The binder covers a patch on a putative pterin-4-alpha-carbinolamine dehydratase from the Terrabacteria group, where a helix lies beside a strand. Phenylalanine, isoleucine, valine and alanine side chains give the patch a nonpolar middle, bordered by polar and charged residues.

Target sequence: MAKLEESEILSALKEKIKGWEHTGDEIKKVYNFKDFNASIKFVNNLAGIAESMSHHPDIKIQYNKVTLNLSTHDEGGITSKDIKLAQKADEISS

The starting design is a helical minibinder of 91 residues: SADIKFLRVLVDAAEEGIDNPKITRDQGEYVISVSMKTVRKVRKALREDKSLSEEEKKAGRKNIRRANKIIKKWQKRFGISRKELEALRHQ

A model of the two together, with the target as the first chain:
């Protein structure tokens, strides 16, 4: 799994994972849900997806707000796994 | 292990939320139920998953203790009876 170049990350942010931002060696998105239960349910569902991909996000829950930070530590940056996980997170958030 | 990581995130959220007045009883019951279920999954992983590192095992045990403590705080906050708590354990 190869670390993505800056242009590849920018293309993904524009076309595949709208609302995500690139910060440092990570991509980040803040989701706002209806309430605390919706936040917990989202994270529980996401945990199952992360397990099936063997790729785990950094997750923080603050009431109705969920912050995700994604990177591939072994590569020191962002890979296609991060993009795919971000797409899955967007899909289950709606 | 996904279960160990999820338990930490869940406990962090439960600890942050204990004093939030917007959280309803139904939401508190859900937090308790999911926490108990996740504790059971982590205990099973600690017994059975031979691939866990010593650091992962330590985190799992720590977060089980944190979870049990925060569940009691949530129970007290909402006046959840012993009978009601047992019902939540089986959801």
């Amino acid at each position: 799994m190869a670390k993505l170049e800056e242009s590849e990350i920018l293309s993904a942010l524009k076309e595949k994972i709208k609302g995500w931002e690139h910060t440092g060696d990570e991509i980040k998105k803040v989701y706002n849900f209806k309430d605390f239960n919706a936040s917990i349910k989202f994270v529980n569902n996401l945990a199952g997806i992360a397990e099936s991909m063997s790729h785990h996000p950094d997750i923080k829950i603050q009431y109705n707000k969920v912050t995700l930070n994604l990177s591939t530590h072994d590569e020191g940056g962002i890979t296609s796994k991060d993009i795919k996980l971000a797409q899955k997170a967007d899909e289950i958030s709606s | 292990s996904a279960d160990i990581k999820f338990l930490r995130v869940l406990v962090d959220a439960a600890e942050e939320g204990i004093d939030n007045p917007k959280i309803t009883r139904d939401q508190g019951e859900y937090v308790i139920s999911v926490s108990m279920k996740t504790v059971r999954k982590v205990r099973k992983a600690l017994r059975e998953d031979k691939s866990l590192s010593e650091e992962e095992k330590k985190a799992g045990r720590k977060n089980i203790r944190r979870a049990n403590k925060i569940i009691k705080k949530w129970q007290k906050r909402f006046g959840i009876s012993r009978k009601e708590l047992e019902a939540l354990r089986h959801q």

The binder's first helix lies along the target's helix and strand, while its second meets the region around target Phe36 and Asn37. Nothing here has been measured: the structures and all effects on binding are a model's predictions. Each trial mutates the best binder so far, called the baseline, and its mutations carry forward only if it ranks better.

## Trial 1: Leu10Val/Glu16Gln

In the binder's first helix, Leu10 rests on target Ile40 and Glu16 on target Gln62. The mutant ranks worse. Gln16 hydrogen-bonds to the backbone of target Ile61, but Val10 has no stable contact. Shortening the leucine may cost nonpolar packing, even though binder Val34 now reaches Ile40.

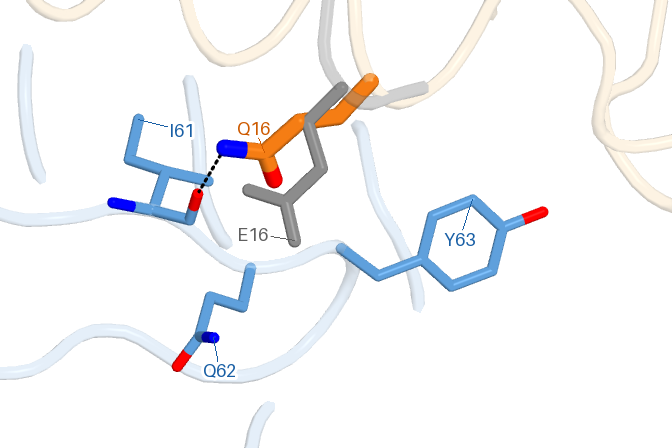
Glu16Gln beside target Ile61, Gln62 and Tyr63, with the old side chain gray, the new one orange and target residues blue. Throughout, dashed lines are the polar contacts of just the one model drawn; the text follows the consensus of the predictions, so the two can differ.

## Trial 2: Val9Thr/Asn20Gln

Val9 sits against Ile59 and Ile61 of the target's strand, and loop residue Asn20 grazes target Tyr63. The result is a poorer predicted binder. Thr9 keeps both isoleucines and Gln20 settles against Tyr63, while binder Lys5 leaves target His56. A hydroxyl placed against hydrocarbon is a plausible cost.

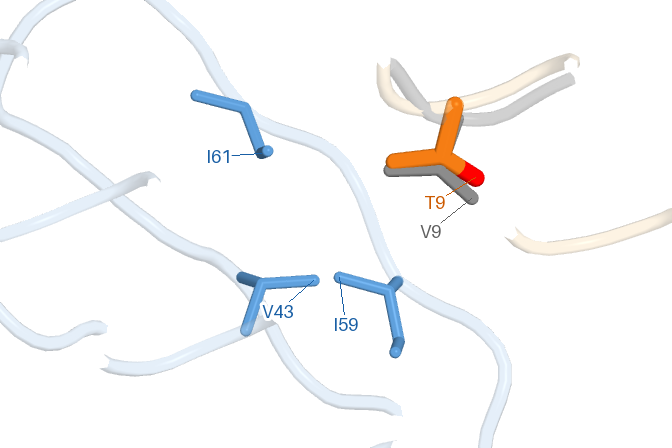
Val9Thr with target Val43, Ile59 and Ile61.

## Trial 3: Asp3Tyr/Glu16Gln

Asp3, early in the first helix, has no lasting contact, while Glu16 touches target Gln62. This pair is superior by the score and becomes the baseline. Tyr3 lies on target Ala47 and Glu51, and Gln16 makes a backbone hydrogen bond with target Tyr63. The tyrosine probably helps by adding packing, removing a negative charge near Glu51, or both.

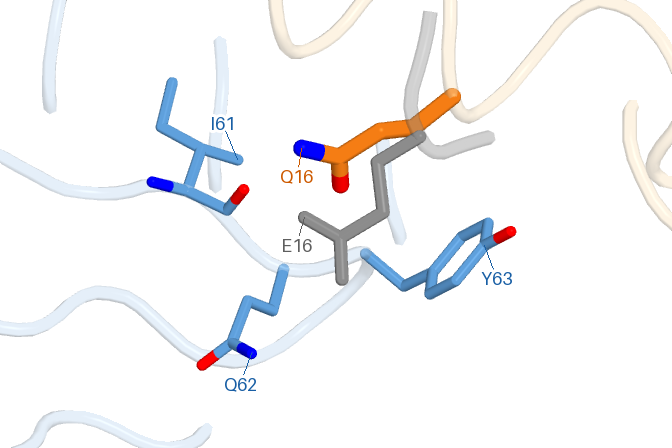
Glu16Gln with target Ile61, Gln62 and Tyr63.

## Trial 4: Tyr3Asp/Gln27Arg

Tyr3 covers target Ala47 and Glu51, and Gln27, in the second helix, touches target Asn37. The mutant ranks far worse. It cannot be placed reliably on the target, so no contacts are available to explain the loss.

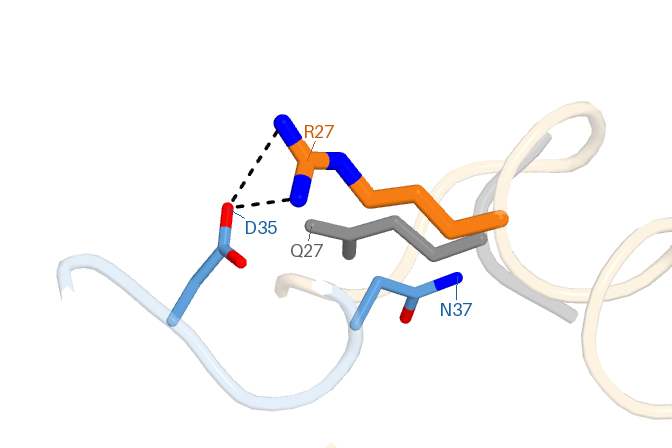
Gln27Arg with target Asp35 and Asn37.

## Trial 5: Gln27Glu/Val31Leu

Gln27 meets target Asn37, and Val31, a turn along, meets target Phe36. Together the mutations are expected to enhance affinity, and both are kept. Glu27 lies against both target residues and hydrogen-bonds to the Phe36 backbone, despite the like charge of target Asp35 nearby. Leu31 stays on Phe36. Either the new bond or a better fit against the ring could account for the gain.

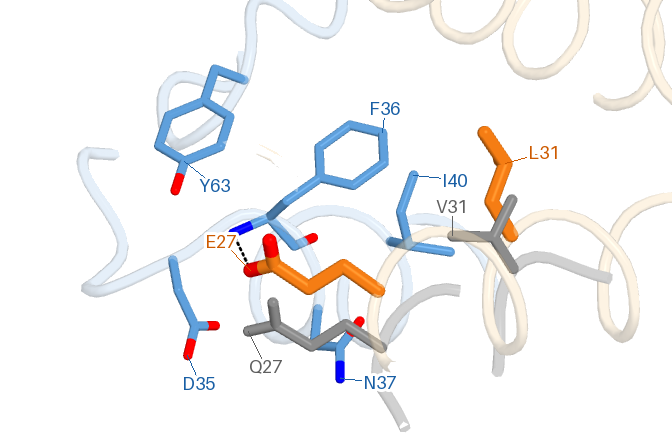
Gln27Glu/Val31Leu with target Asp35, Phe36 and Asn37.

## Trial 6: Ser1Thr/Ala2Pro

Ser1 brushes target Glu51 and His56, while Ala2 touches target Ala50 and makes a backbone hydrogen bond to Glu51. The variant is inferior by the score. Thr1 holds no contact, and Pro2 meets Glu51 and His56 without that bond. Proline has no amide hydrogen to donate, which may explain the result.

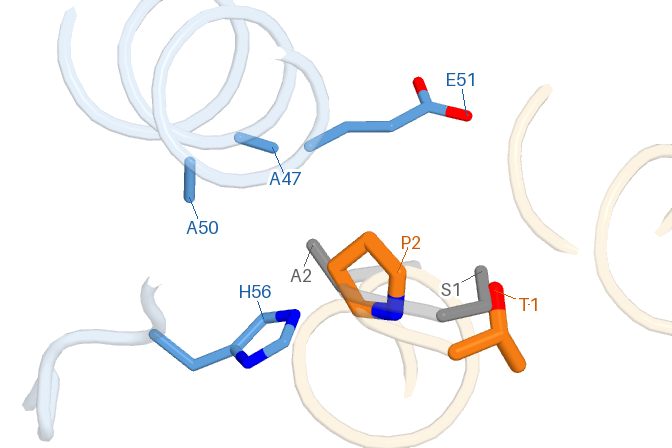
Ser1Thr/Ala2Pro with target Ala50, Glu51 and His56.

## Trial 7: Phe6Leu/Tyr30Asn

Both rings lie on the target's helix, Phe6 on its Val43, Asn44 and Ala47, and Tyr30 on its Asn37, Ile40 and Lys41. The ranking is about the same, so the baseline stands. Leu6 retains Val43 and Ala47, and Asn30 hydrogen-bonds to Asn37. Neither ring seems essential, perhaps because the new bond offsets lost packing.

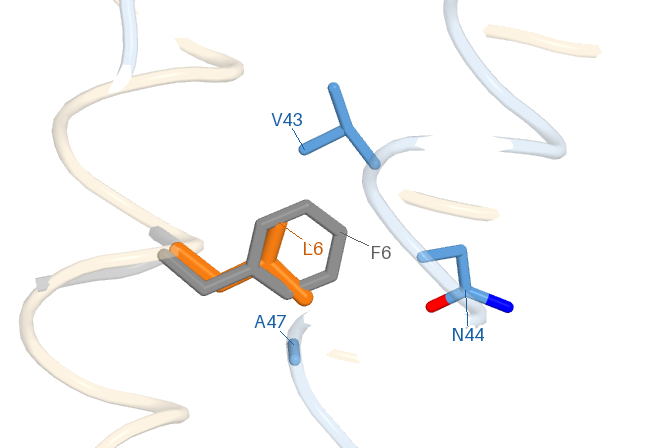
Phe6Leu with target Val43, Asn44 and Ala47.

## Trial 8: Phe6Val/Glu27Val

Phe6 spans target Val43, Asn44 and Ala47, and Glu27 bonds to the backbone of target Phe36. Predicted affinity hardly changes. Val6 reaches only Ala47, while Val27 touches target Phe36 and Asn37 without the bond. New contacts elsewhere, including a hydrogen bond from binder Lys37 to target Asn44, may compensate.

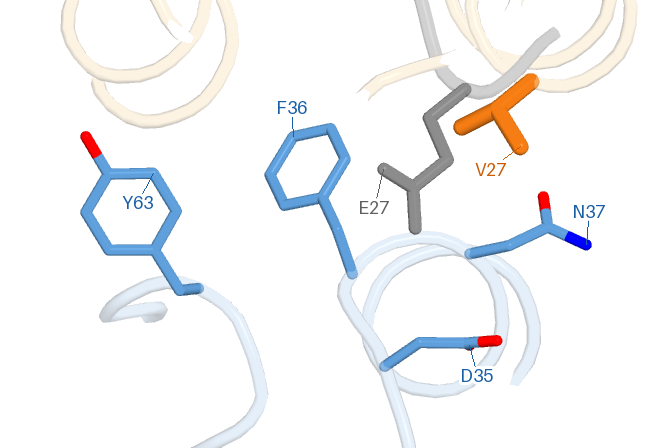
Glu27Val with target Asp35, Phe36 and Asn37.

## Trial 9: Ala13Lys/Glu27Asp

Ala13 faces target Ile61, and Glu27 lies against target Phe36 and Asn37. This is a far poorer predicted binder. Lys13 extends across target Phe36, Ile40 and Ile61 and hydrogen-bonds to Ser39, Asn64 and the Tyr63 backbone. Asp27 keeps only Asn37, and binder Leu10 and Ile23 lose packing. Crowding a long, charged side chain into a nonpolar site probably costs more than its hydrogen bonds repay.

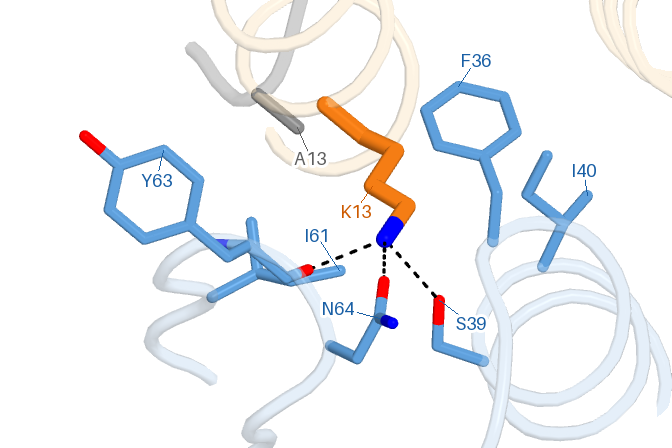
Ala13Lys with target Phe36, Ser39, Ile40, Ile61, Tyr63 and Asn64.

## Trial 10: Phe6Ser/Leu31Val

Phe6 covers target Val43, Asn44 and Ala47, and Leu31 leans on target Phe36. The pair is expected to reduce affinity sharply. Ser6 scarcely reaches the helix, and although Val31 stays on Phe36, binder Glu27 loses its hold there. Since leucine and valine are tolerated at position 6, the loss of nonpolar cover is a likely cause, though the shorter residue 31 may share the blame.

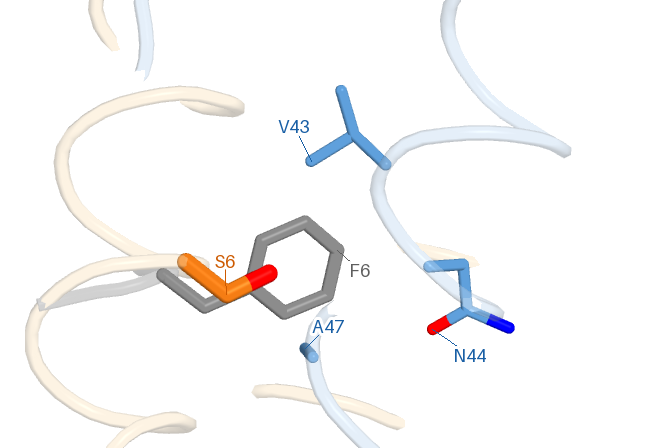
Phe6Ser with target Val43, Asn44 and Ala47.

## Trial 11: Ala2Ile/Lys62Arg

Ala2 touches target Ala50 and Glu51, whereas Lys62, in the binder's third helix, has no regular partner on the target. The variant is about level by the score. Ile2 meets target Ala47, Glu51 and His56 and keeps the backbone bond to Glu51, while Arg62 gains no contact. Position 2 appears to accept bulk without profiting from it.

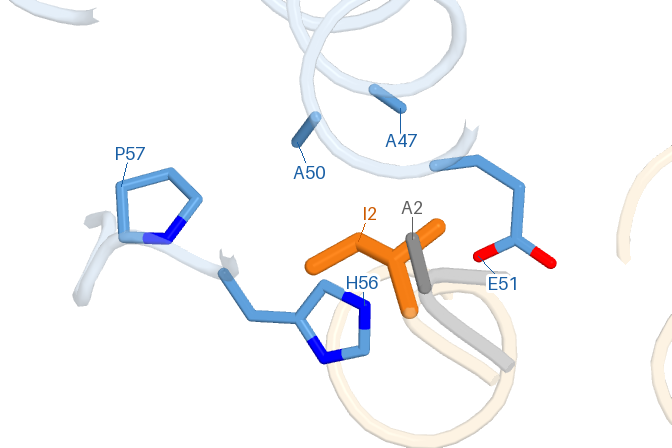
Ala2Ile with target Ala47, Ala50, Glu51 and His56.

## Trial 12: Glu27Phe/Leu31Pro

Glu27 and Leu31 both touch target Phe36, and the glutamate also bonds to its backbone. The mutant is far inferior by the score. Phe27 lies on target Asp35 and Asn37 without that bond, and Pro31 still meets Phe36. Other variants lose the bond harmlessly, so strain from a proline within the second helix is a likelier cause, although the bulky ring may contribute.

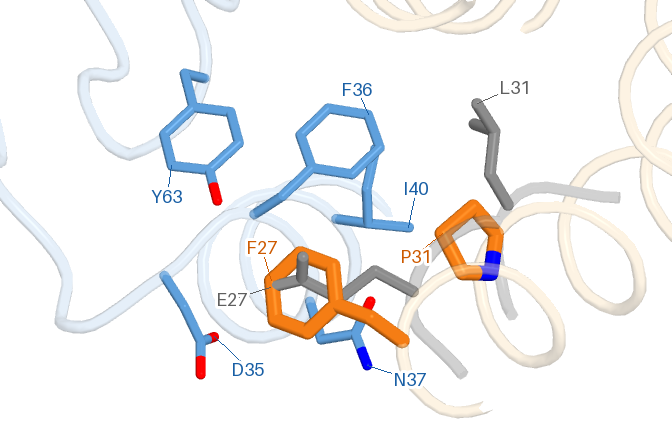
Glu27Phe/Leu31Pro with target Asp35, Phe36 and Asn37.

## Trial 13: Val9Ala/Ser35Ile

Val9 contacts target Ile59 and Ile61, while Ser35, in the binder's second helix, has no persistent contact. The design ranks better and becomes the baseline. Ala9 keeps only Ile59, and Ile35 remains off the target. Binder Lys5, however, gains a salt bridge to target Asp58 and a hydrogen bond to the backbone of target His56. A smaller residue 9 may let the helix settle closer, though an indirect effect of Ile35 is also possible.

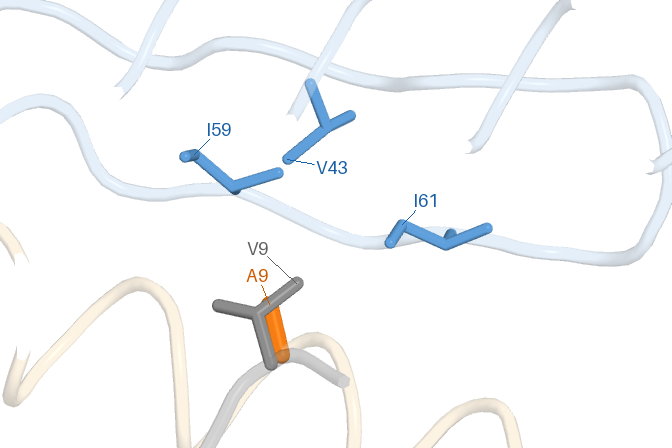
Val9Ala with target Val43, Ile59 and Ile61.

## Trial 14: Tyr3Lys/Tyr30Ser

Tyr3 rests on target Ala47 and Glu51, and Tyr30 on target Asn37, Ile40 and Lys41. Replacing both gives a much poorer predicted binder. Lys3 forms a salt bridge with Glu51 and Ser30 a hydrogen bond with Asn37, but binder Ala2 and Lys5 lose their bonds to target Glu51 and His56, respectively. The new polar pairs apparently cannot offset this loosening together with the lost packing.

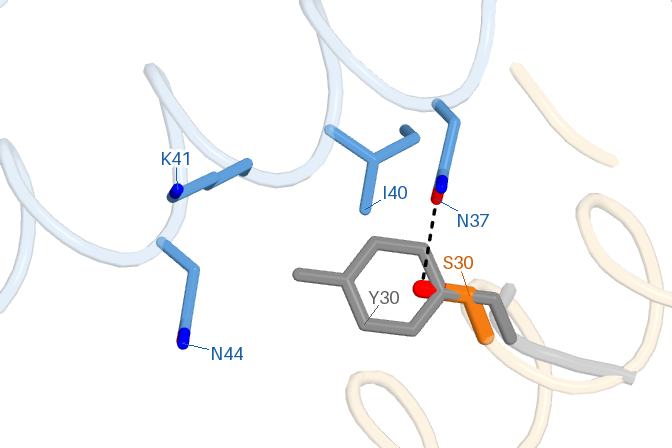
Tyr30Ser with target Asn37, Ile40, Lys41 and Asn44.

## Trial 15: Ala2Leu/Glu27Ala

Ala2 makes backbone hydrogen bonds with target Glu51 and His56, and Glu27 bonds to target Phe36. Affinity is expected to stay much the same. Leu2 keeps its packing without those bonds, and Ala27 touches only target Asn37. New hydrogen bonds from binder Tyr30 and Lys37 to target Asn44 may balance the losses.

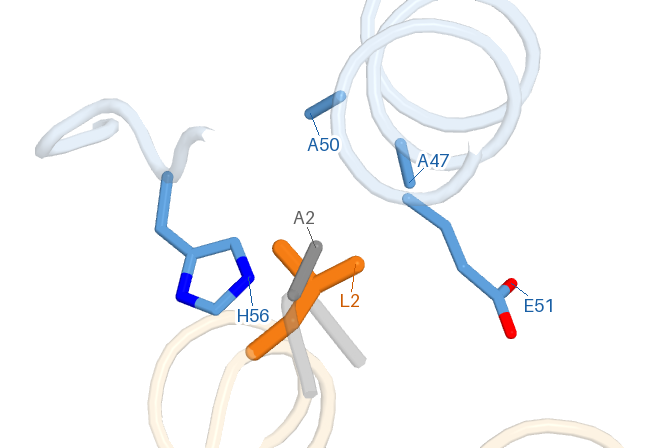
Ala2Leu with target Ala50, Glu51 and His56.

## Trial 16: Tyr3Met/Ala9Met

Tyr3 lies over target Ala47 and Glu51, and Ala9 against target Ile59. A large reduction in affinity is predicted. Met3 only skims Glu51, while Met9 reaches target Asp58 and Ile59. Binder Ala2 and Lys5 again lose hydrogen bonds, suggesting that bulk at position 9 props the helix away, perhaps compounded by the missing tyrosine.

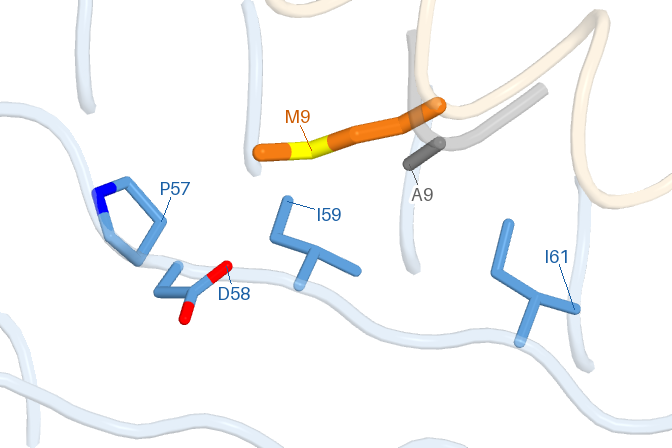
Ala9Met with target Asp58, Ile59 and Ile61.

## Trial 17: Tyr3Asn/Glu27Asp

Tyr3 contacts target Ala47 and Glu51, and Glu27 contacts target Phe36 and Asn37. The variant ranks alongside the baseline. Both shorter side chains make only glancing contact, so the contacts do not explain the tolerance. The result does point toward Lys13, more than Asp27, as the difficulty in trial 9.

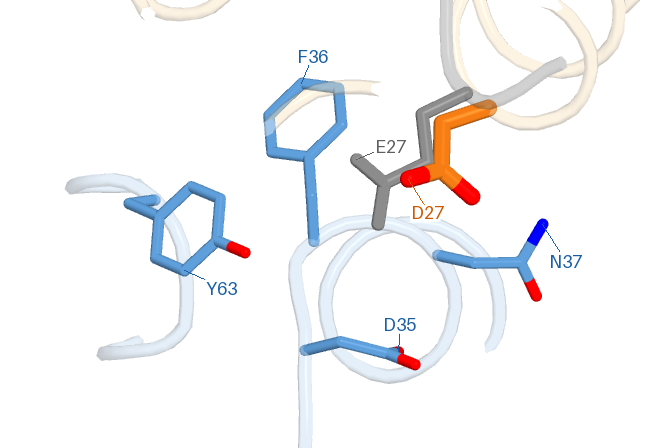
Glu27Asp with target Asp35, Phe36 and Asn37.

## Trial 18: Tyr3Asp/Glu27Gln

Tyr3, on target Ala47 and Glu51, and Glu27, bonded to target Phe36, revert to their starting identities. The design ranks worse. Gln27 keeps the packing but not the bond, and Asp3 brings a carboxylate close to Glu51. Because the similarly sized, neutral asparagine is tolerated at position 3, charge repulsion is the likely penalty.

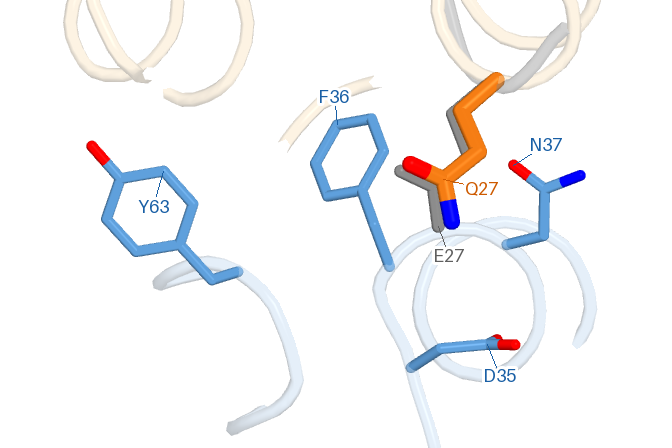
Glu27Gln with target Asp35, Phe36 and Asn37.

## Trial 19: Ala2Val/Gln16Glu

Ala2 has backbone bonds to target Glu51 and His56, and Gln16 now only brushes target Ile61 and Gln62. Predicted binding is essentially unchanged. Val2 preserves those bonds, and Glu16 remains peripheral, which suggests that the gain in trial 3 owes more to position 3.

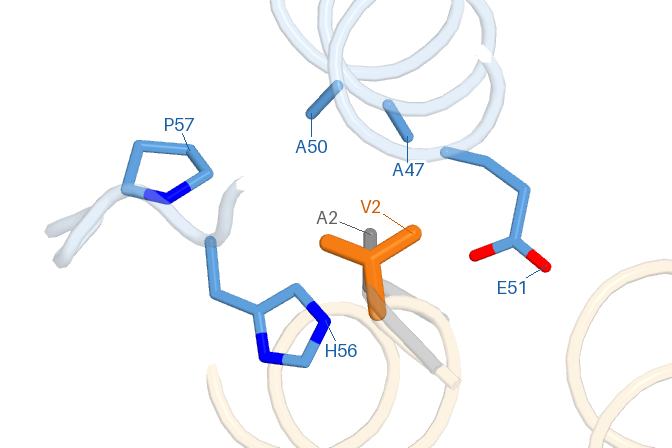
Ala2Val with target Ala50, Glu51 and His56.

## What the target wants

The best design comes from trial 13 and carries Asp3Tyr/Val9Ala/Glu16Gln/Gln27Glu/Val31Leu/Ser35Ile. It ranks far better than the start, and its interface is predicted with confidence.

Final sequence: SAYIKFLRALVDAAEQGIDNPKITRDEGEYLISVIMKTVRKVRKALREDKSLSEEEKKAGRKNIRRANKIIKKWQKRFGISRKELEALRHQ

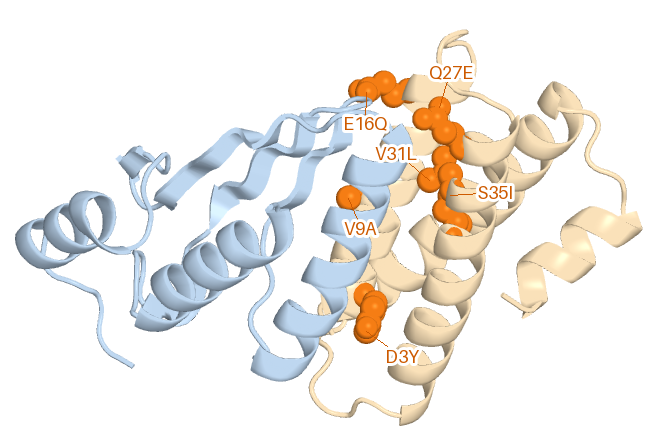
The final complex, with the target pale blue, the binder pale orange and side chains that differ from the start as orange spheres.

Because the mutations come in pairs, preferences at single positions are inferred. The predictions favor a first helix with nonpolar residues at positions 6 and 10, covering target Ile40, Val43 and Ala47, and small alanines at 9 and 13 against target Ile59 and Ile61. Near its start, they favor a backbone able to hydrogen-bond at position 2, an uncharged residue such as tyrosine at 3, and Lys5 within reach of target His56 and Asp58.

At the other end, binder Ile23, Leu31 and Val34 supply nonpolar cover for target Phe36 and Ile40. Tyr30 adds packing, though asparagine is tolerated there. Position 27 is permissive: glutamate offers a hydrogen bond to the target's backbone, but designs with valine, alanine or aspartate rank similarly.

The predictions disfavor proline at 2 or 31, a negative charge at 3, a small polar residue at 6, a shortened side chain at 10, and polar or long side chains at 9 and 13. On this surface, a close fit over the nonpolar middle appears to matter more than added polar contacts.